# Edits to a Minibinder Against Ribosome-Recycling Factor

The target is ribosome-recycling factor from *Chlorobaculum parvum*, and the binder is a 69-residue minibinder.

Target sequence: MTVRDVIQKIEPRMKKTIEAFQHEIASIRTGKATTALLDRVKVEAYGSQMPLKQVGNVGVLDVHTLSVQVWDKSMVGAVERAIRDANLGLNPSADGQTVRISIPPLTEERRKEYVKLTKKFGEDSKVSLRNHRRDLIHELDKLEKEKAISEDDKNHGKKEADDLVHKYEKKITEMIAQKEKEIMEV

Starting binder sequence: MRRALRRFVEEELRRAGRRFQGEHDEDGRRRALAEFARLWGRFVRRLRAEGFSEEEIDAIFEEFRDELR

Predicted complex (target, then binder):
């Protein structure tokens, strides 16, 4: 087992930390229209609770507007009501068989709040990366004690671990900056 | 039992998709879509009653979504 083998064992955990962080900040709403905003909306239709994508074509009309092209015109009202009642802060309006959904802009107070939350998630993720570094260093120490690697190999491996954490911490910082830009965009 | 229901649902959805693809004007296509939506709604109810998960039901729907385009 080499230093490279240890890094290849631990680095996927660091990548999962990045993926988890990305997932967390994706849940923070911006003023931008995405169909994911409607994923949890259910419509009472035909004796069942059904997701919107199973009663119509869900799409993006523009940066601030979603649409649901409802297949059955008798369900247009139910779709509009379901979106309104979901209490997502969205403004649905029926236009024929299409329900148009306006995404209201975030208030400045909300923007500051979501930026702060984004930064909090980023800091928690950096803590997780440092914990993975500690695990990696422990594995290197174990291999040296077993004489599977030299002390020089261990020291080079510890430097690689530090470089790797720095790389992913920089990526987290870039992801925070990008999310802040999206939140502040009007 | 679940396999038999799934096969039946898939066959009926396949037939409904072919009816949609066979429509050449907008009124025919709209009626076919409305009928598909009603048919699917009934099948969702039956699939849930037989213990299908929401992920399984979504997977069945996604299999036939392309036929509605």
């Amino acid at each position: 087992m080499t230093v490279r083998d240890v890094i290849q064992k631990i680095e996927p955990r660091m990548k999962k930390t990045i993926e988890a962080f990305q997932h967390e900040i994706a849940s923070i709403r911006t003023g931008k229209a995405t169909t994911a905003l409607l994923d949890r909306v259910k419509v009472e239709a035909y004796g069942s609770q059904m997701p919107l994508k199973q009663v119509g074509n869900v799409g993006v009309l523009d940066v601030h507007t979603l649409s649901v092209q409802v297949w059955d015109k008798s369900m247009v009202g139910a779709v509009e009501r379901a979106i309104r009642d979901a209490n997502l802060g969205l403004n649905p309006s029926a236009d024929g068989q299409t329900v148009r959904i306006s995404i209201p802009p975030l208030t400045e107070e909300r923007r500051k709040e979501y930026v702060k939350l984004t930064k909090k998630f980023g800091e928690d993720s950096k803590v997780s990366l440092r914990n993975h570094r500690r695990d990696l260093i422990h594995e290197l120490d174990k291999l040296e004690k077993e004489k599977a690697i030299s002390e020089d190999d261990k020291n080079h491996g510890k430097k690689e671990a530090d470089d790797l954490v720095h790389k992913y911490e920089k990526k987290i910082t870039e992801m925070i900056a990008q999310k802040e830009k999206e939140i502040m965009e009007v | 039992m679940r396999r038999a229901l799934r096969r039946f649902v898939e066959e009926e959805l396949r037939r409904a998709g072919r009816r949609f693809q066979g429509e050449h004007d907008e009124d025919g296509r709209r009626r076919a879509l409305a009928e598909f939506a009603r048919l699917w709604g009934r099948f969702v109810r039956r699939l849930r009653a037989e213990g299908f998960s929401e992920e399984e039901i979504d997977a069945i729907f996604e299999e036939f979504r392309d036929e509605l385009r």

The structures are computer models, and each verdict on binding is computed from those modelled complexes, not measured in a laboratory.

## Round 1: L33F, V44N, D58Y

Problem: Three swaps arrive together. On binder helix 2, L33 lies against the target's W71, and V44 makes light contact with the target's S48, M50 and Q54. On binder helix 3, D58 forms a salt bridge with the target's K53. What happens when these become phenylalanine, asparagine and tyrosine?

Solution: The trio is predicted to impair binding severely, and the starting design stays the incumbent. The model no longer places the binder reliably, so there are no new contacts to read. One likely factor is that tyrosine has no negative charge to offer K53, but the three swaps cannot be separated.

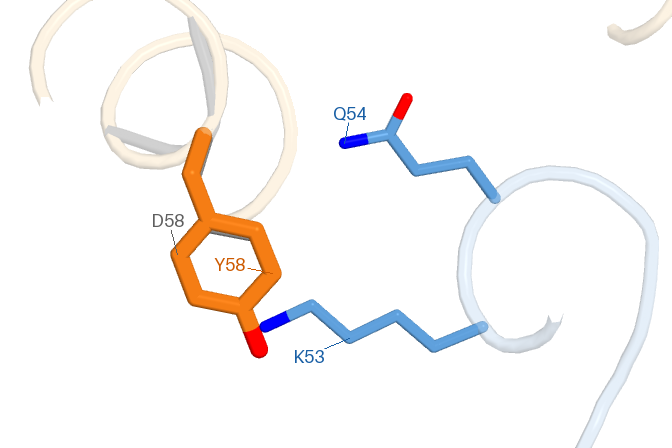
Close-up of D58Y, laid onto the earlier design's pose, with target residues K53 and Q54; the old side chain is gray, the new one orange and the target's residues blue. The close-ups each come from a single predicted structure, whose polar contacts are dashed; a bond that most other predictions lack is treated as absent in the text.

## Round 2: G41S

Problem: G41 sits on binder helix 2, where it only grazes the target's Y46, S48 and M50. Serine adds a small polar side chain. Is there room for it, and use for it?

Solution: G41S is predicted to impair binding, so G41 stays. The serine does rest against the target's Y46 and M50, and binder V44 now meets M50 too, but binder A37 loses its contact with Y46. Perhaps even a small side chain is too bulky here and disturbs its neighbors.

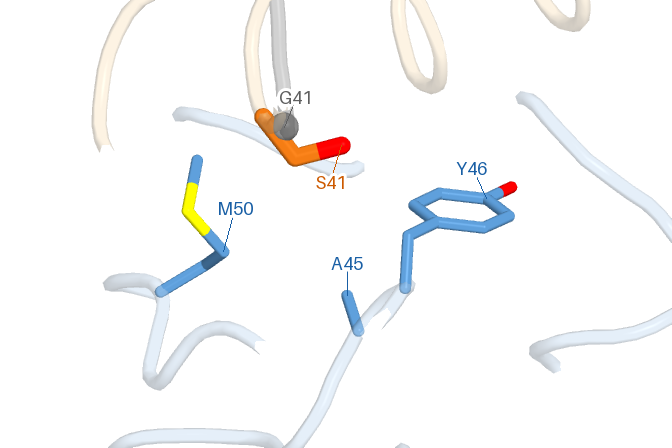
Close-up of G41S with target residues A45, Y46 and M50.

## Round 3: R38W

Problem: R38, on binder helix 2, does two jobs: it lies against the target's Y46 and forms a salt bridge with the target's D72. Tryptophan offers a broad aromatic surface but no positive charge. Which matters more?

Solution: This single swap is predicted to impair binding severely, and R38 is kept. The model finds no dependable placement for the variant. The likely reason is charge: tryptophan cannot replace arginine's salt bridge with the acidic D72.

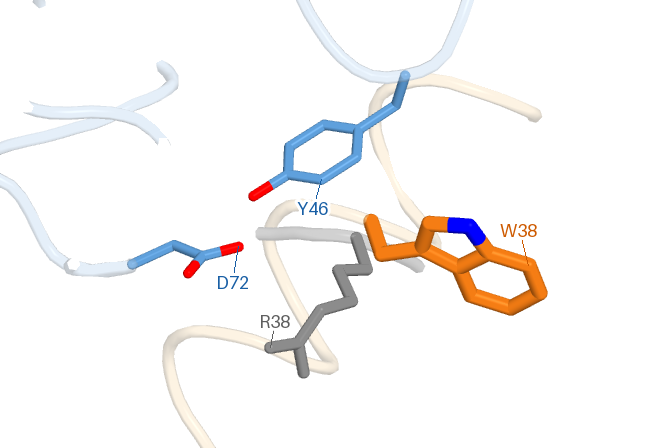
Close-up of R38W with target residues Y46 and D72.

## Round 4: A37S

Problem: A37, on binder helix 2, nestles against the target's Y46 and W71. Serine is nearly as small but carries a hydroxyl group. Does a polar atom help or hurt between two aromatic residues?

Solution: A37S is predicted to improve binding and is carried forward in the new incumbent. S37 still touches Y46 and W71, and it adds a hydrogen bond to Y46. Nearby, binder R45 gains a hydrogen bond to the backbone of Y46. A plausible reading is that serine stays small enough to fit while giving tyrosine a polar partner.

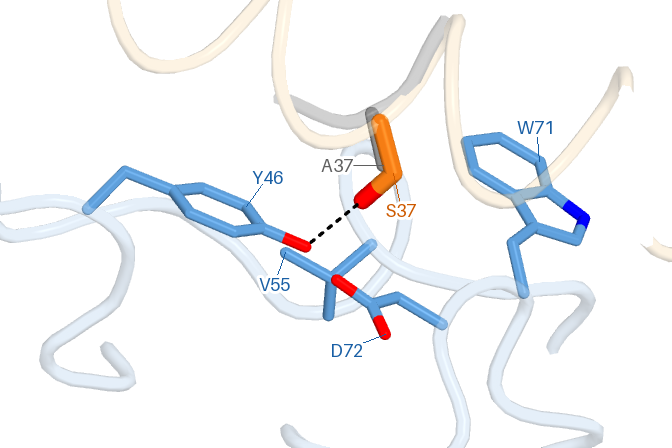
Close-up of A37S with target residues Y46, V55, W71 and D72.

## Round 5: S37E, R38I, L68V

Problem: Two of these swaps are neighbors on binder helix 2. S37 hydrogen-bonds to the target's Y46 and touches W71, while R38 lies on Y46 and pairs with D72. The third, L68 on binder helix 3, rests on W71. Can the interface take a longer acidic residue, an uncharged one and a slightly smaller one?

Solution: Together they are predicted to impair binding severely, and the incumbent is unchanged. No reliable pose emerges. As with R38W, R38I removes the positive charge facing D72, and S37E adds a negative charge nearby. Charge is therefore a reasonable suspect, though no swap here is tested alone.

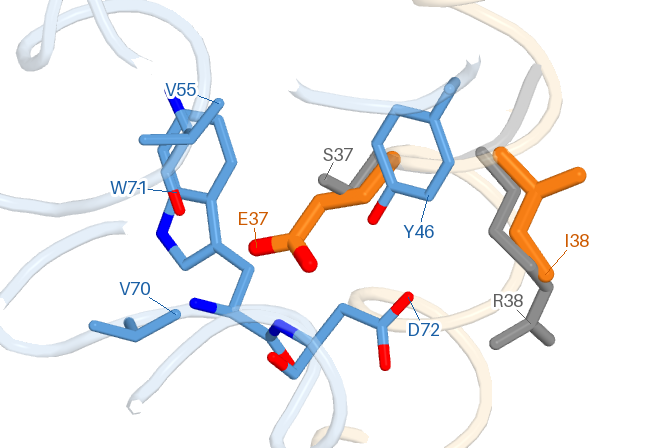
Close-up of S37E and R38I, laid onto the earlier design's pose, with target residues Y46, V55, V70, W71 and D72.

## Round 6: F61N

Problem: F61, on binder helix 3, spreads across the target's K53, Q54 and W71. Asparagine is smaller and polar, and might hydrogen-bond with Q54. Is that a fair exchange?

Solution: F61N is predicted to impair binding severely, so F61 stays. The variant's placement cannot be trusted, and no replacement hydrogen bond can be claimed. Asparagine probably provides too little nonpolar surface to stand in for the aromatic ring.

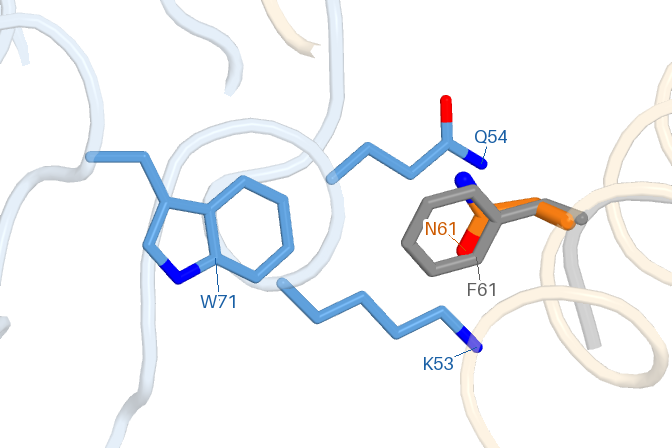
Close-up of F61N, laid onto the earlier design's pose, with target residues K53, Q54 and W71.

## Round 7: R30Q

Problem: R30, on binder helix 2, makes only slight contact with the target's W71 and Q97. Glutamine gives up the positive charge but keeps a polar end. Does the binder miss the arginine?

Solution: Predicted binding is about unchanged, and the incumbent keeps R30 for now. Q30 forms a hydrogen bond to the target's Q97, a natural match between two amide side chains. That bond brings no clear predicted gain, perhaps because the contact is a minor one.

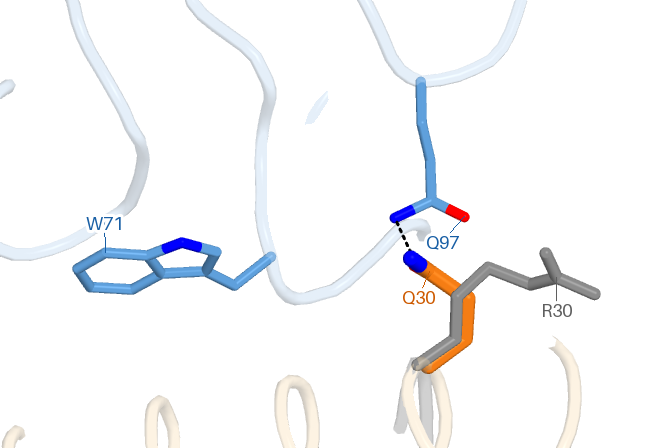
Close-up of R30Q with target residues W71 and Q97.

## Round 8: L33R, W40L, F61Y

Problem: All three residues bring nonpolar surface. L33 rests on the target's W71; W40, also on binder helix 2, touches the target's M50 and Q54 and hydrogen-bonds to Q54; F61 covers K53, Q54 and W71. The swaps bring in a charge, a smaller nonpolar group and a ring with a hydroxyl. Will the interface adapt?

Solution: The set is predicted to impair binding severely, and none of it is kept. The modelled complex is too uncertain to show new contacts. Leucine cannot make the side-chain hydrogen bond that tryptophan can, which may contribute, but the share of each swap is unknown.

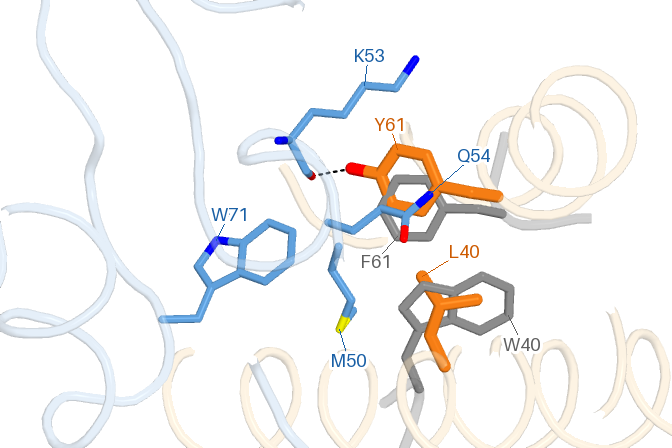
Close-up of F61Y and W40L with target residues M50, K53, Q54 and W71.

## Round 9: L33F, A34D, F61L, L68K

Problem: L33, F61 and L68 all meet the target's W71, and F61 also covers K53 and Q54. A34, on binder helix 2, sits against the target's D72. What follows when they become phenylalanine, leucine, lysine and aspartate, in the order L33, F61, L68, A34?

Solution: The combination is predicted to impair binding severely, and the incumbent stands. Again there is no trustworthy pose. A34D would put a negative charge beside the acidic D72, a likely source of repulsion, but the other three swaps may matter as much.

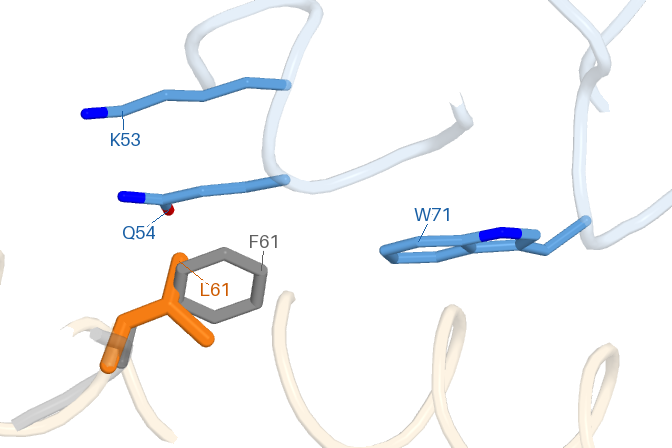
Close-up of F61L, laid onto the earlier design's pose, with target residues K53, Q54 and W71.

## Round 10: R30Q, E35A, R48Q

Problem: R30Q returns with two companions on binder helix 2. R30 lightly touches the target's W71 and Q97, E35 has no steady target contact, and R48 hydrogen-bonds to the backbone of the target's Q49. Three charged residues become uncharged. Is anything lost?

Solution: The trio is predicted to improve binding, and all three swaps join the incumbent. Q30 and Q48 make only light contacts, and A35 makes none that lasts. Elsewhere, binder V44 settles against the target's M50, and binder E54 forms a salt bridge with the target's K42. That new charge pairing may help, but the contacts do not show how the swaps produce it, nor which one deserves credit.

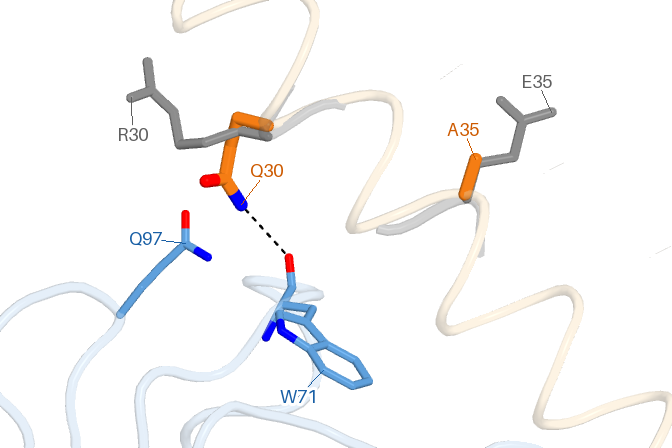
Close-up of R30Q and E35A with target residues W71 and Q97.

## Round 11: G17V, F20V, A34L, R69Q

Problem: G17 and F20 are on binder helix 1 and have no steady target contact; neither does R69, in the loop at the binder's end. A34 lies against the target's D72. Can a set with just one swap at an established contact make a difference?

Solution: It is predicted to improve binding, and all four swaps are carried forward. L34 still rests on D72, and Q69 lightly meets the target's N57. Binder Q48 gains a hydrogen bond to the target's S48, D58 gains one to Q54, and the backbone of L68 gains one to N57. Binder W40 and V44 lose their contact with M50. The added hydrogen bonds may outweigh that loss, but no single swap can be credited.

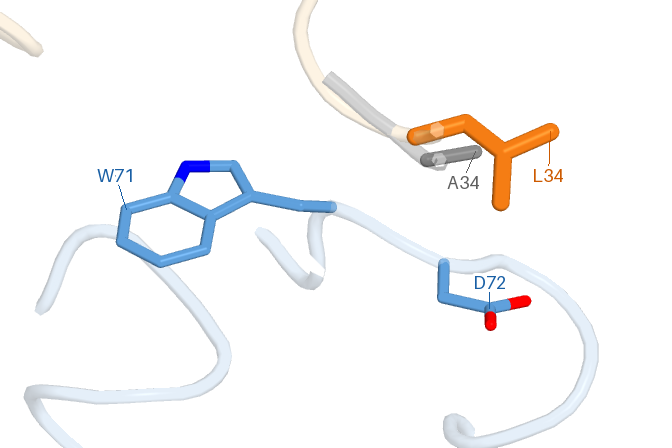
Close-up of A34L with target residues W71 and D72.

## Round 12: W40H

Problem: W40 now both touches and hydrogen-bonds to the target's Q54. Histidine is also an aromatic ring that can hydrogen-bond, but it is smaller and more polar. Is it close enough?

Solution: W40H alone is predicted to impair binding severely, and W40 stays. The model gives no dependable pose. Since histidine can also hydrogen-bond, the likelier shortfall is its smaller nonpolar surface.

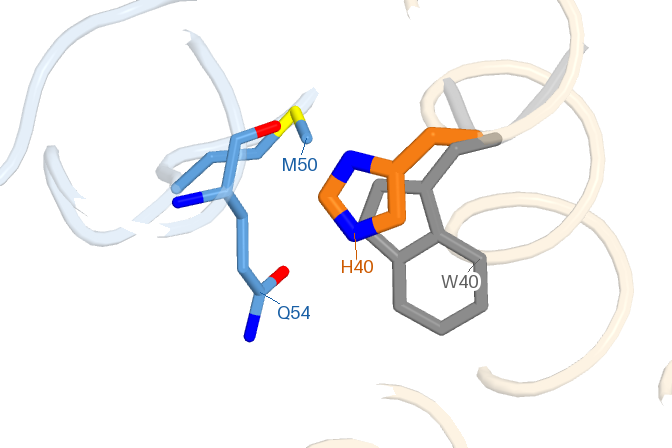
Close-up of W40H, laid onto the earlier design's pose, with target residues M50 and Q54.

## Round 13: W40Y, F61N, L68S

Problem: W40 engages the target's Q54, F61 covers K53, Q54 and W71, and L68 touches W71 while its backbone hydrogen-bonds to N57. Each side chain becomes smaller or more polar. How much can be given up at once?

Solution: The set is predicted to impair binding severely, and nothing is carried forward. No new contacts can be read with confidence. F61N did similar predicted damage alone in an earlier incumbent, so lost nonpolar surface is a fair explanation, with the parts played by W40Y and L68S unresolved.

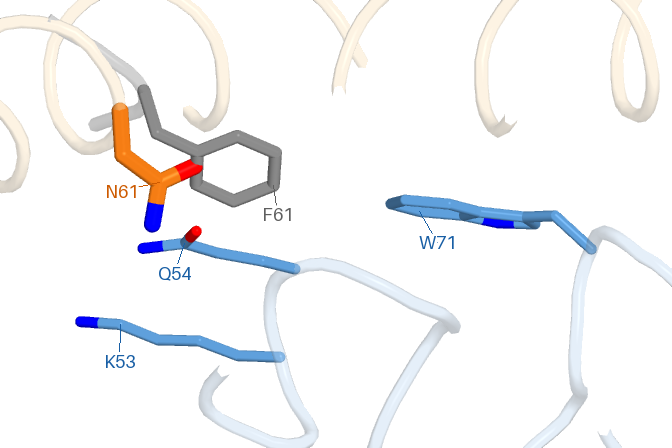
Close-up of F61N, laid onto the earlier design's pose, with target residues K53, Q54 and W71.

## Round 14: V44L, Q48K, F61L, E62D

Problem: These swaps look milder. V44 lightly touches the target's S48, M50 and Q54; Q48 hydrogen-bonds to S48; F61 covers K53, Q54 and W71; and E62, on binder helix 3, forms a salt bridge with K53. Do near relatives suffice?

Solution: They are predicted to impair binding severely, and the incumbent holds. The pose is again unreliable. F61L trades an aromatic ring for a smaller side chain, and E62D keeps the charge on a shorter one; either could weaken the fit, but the round does not isolate them.

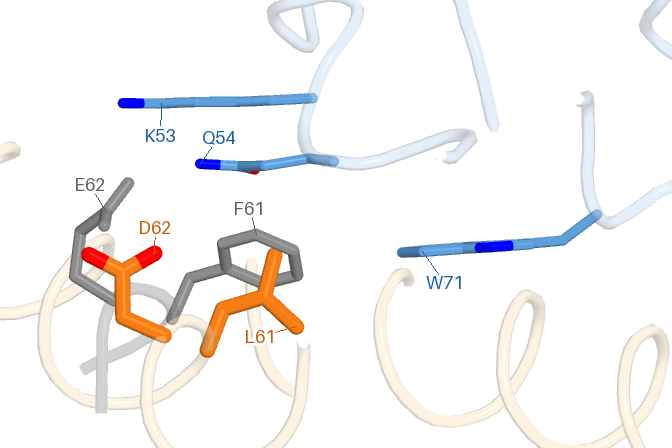
Close-up of F61L and E62D with target residues K53, Q54 and W71.

## Round 15: G41A, Q48R, E54A, D58E

Problem: G41 grazes the target's Y46, and Q48 hydrogen-bonds to S48. On binder helix 3, E54 pairs with K42, while D58 pairs with K53 and hydrogen-bonds to Q54. What does this mix of small changes and one lost charge do?

Solution: It is predicted to impair binding severely, and all four swaps are dropped. This time the contacts can be read. A41 rests on Y46, R48 hydrogen-bonds to the backbone of Q49, and E58 keeps its salt bridge with K53 but not the bond to Q54. A54 touches nothing steadily. Losing the E54 charge, and with it the pairing to K42, is one likely cause among several.

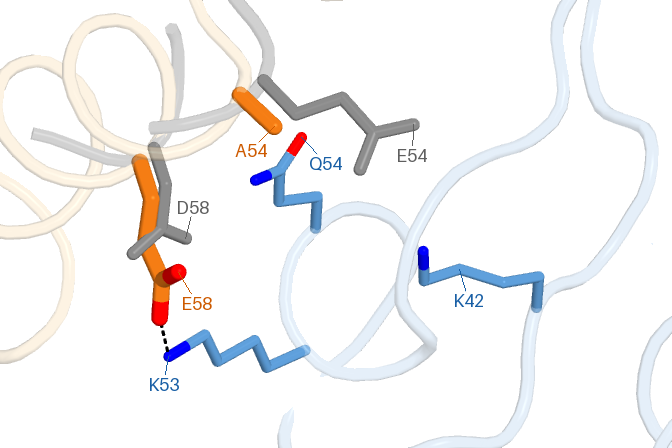
Close-up of D58E and E54A with target residues K42, K53 and Q54.

## Round 16: R45L

Problem: R45, on binder helix 2, has only light contact with the target's Y46, G47 and S48 in the incumbent. Leucine removes its charge. Does this position need arginine?

Solution: Predicted binding is about unchanged, and R45 remains. L45 lightly touches the same three residues. The arginine's charge seems to have no essential partner here.

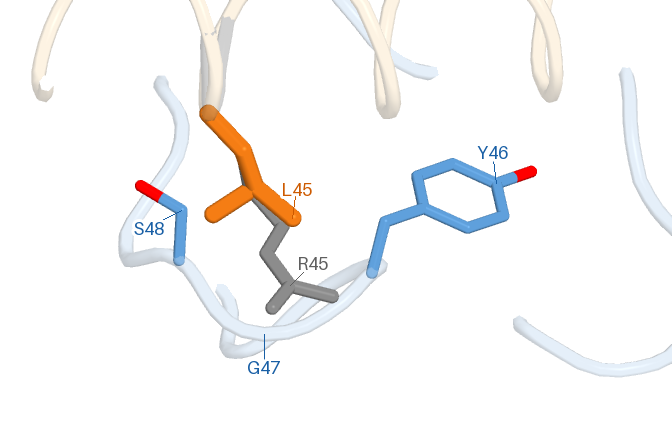
Close-up of R45L with target residues Y46, G47 and S48.

## Round 17: F61W

Problem: F61 spans the target's K53, Q54 and W71. Tryptophan is larger and still aromatic. Does more surface mean a better fit?

Solution: F61W is predicted to impair binding, though less drastically than F61N, and F61 stays. W61 reaches the same three target residues, and binder W40 regains contact with M50, but D58 loses its hydrogen bond to Q54. The larger ring may crowd its surroundings.

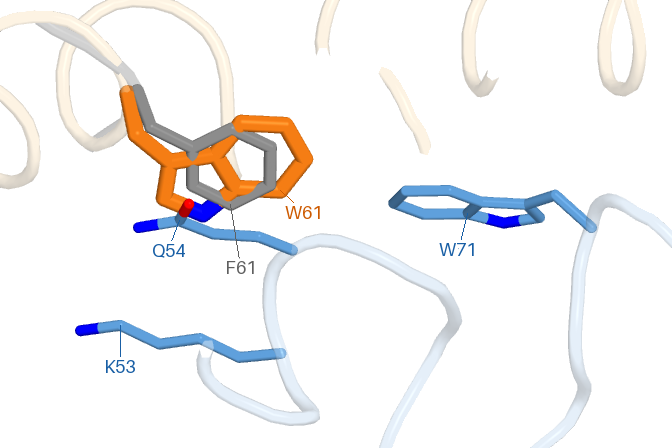
Close-up of F61W with target residues K53, Q54 and W71.

## The final design

The overall best is the incumbent from round 11. It carries G17V, F20V, R30Q, A34L, E35A, A37S, R48Q and R69Q, and its predicted binding is far better than the starting design's.

Final binder sequence: MRRALRRFVEEELRRAVRRVQGEHDEDGRQRALLAFSRLWGRFVRRLQAEGFSEEEIDAIFEEFRDELQ

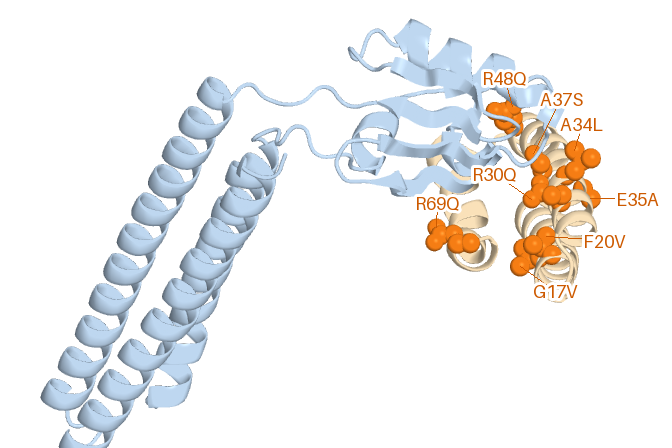
The whole final complex, with the target pale blue, the binder pale orange and the side chains that differ from the start shown as orange spheres.

## What this target wants from a binder

The predictions favor a nonpolar core around the target's W71, built from binder L33, F36, F61 and L68. Phenylalanine is the best choice tried at 61: asparagine and tryptophan both do worse alone, and tyrosine and leucine appear only in losing sets. The evidence for leucine at 33 and 68 is weaker, because those positions change only in combinations. Position 40 favors tryptophan, which meets the target's Q54; histidine fails there alone.

Around that core, charges should match. R38 suits the target's acidic D72, and its loss to tryptophan alone is costly in the predictions. Binder E54 pairs with K42, and D58 and E62 pair with K53. Keeping these acids is sensible, though their swaps are tested only in groups.

Small details count too. Serine at 37 is favored beside Y46, and glycine at 41 is favored over serine. Leucine at 34 belongs to a winning set, while aspartate there belongs to a losing one. Positions 30 and 45 look tolerant, since R30Q and R45L alone change little.

What to avoid, on these predictions, is shrinking the aromatic residues at 40 and 61, removing the positive charge at 38, or assuming that a larger side chain or one more contact must help. Whether the final design binds at all remains a question for experiment.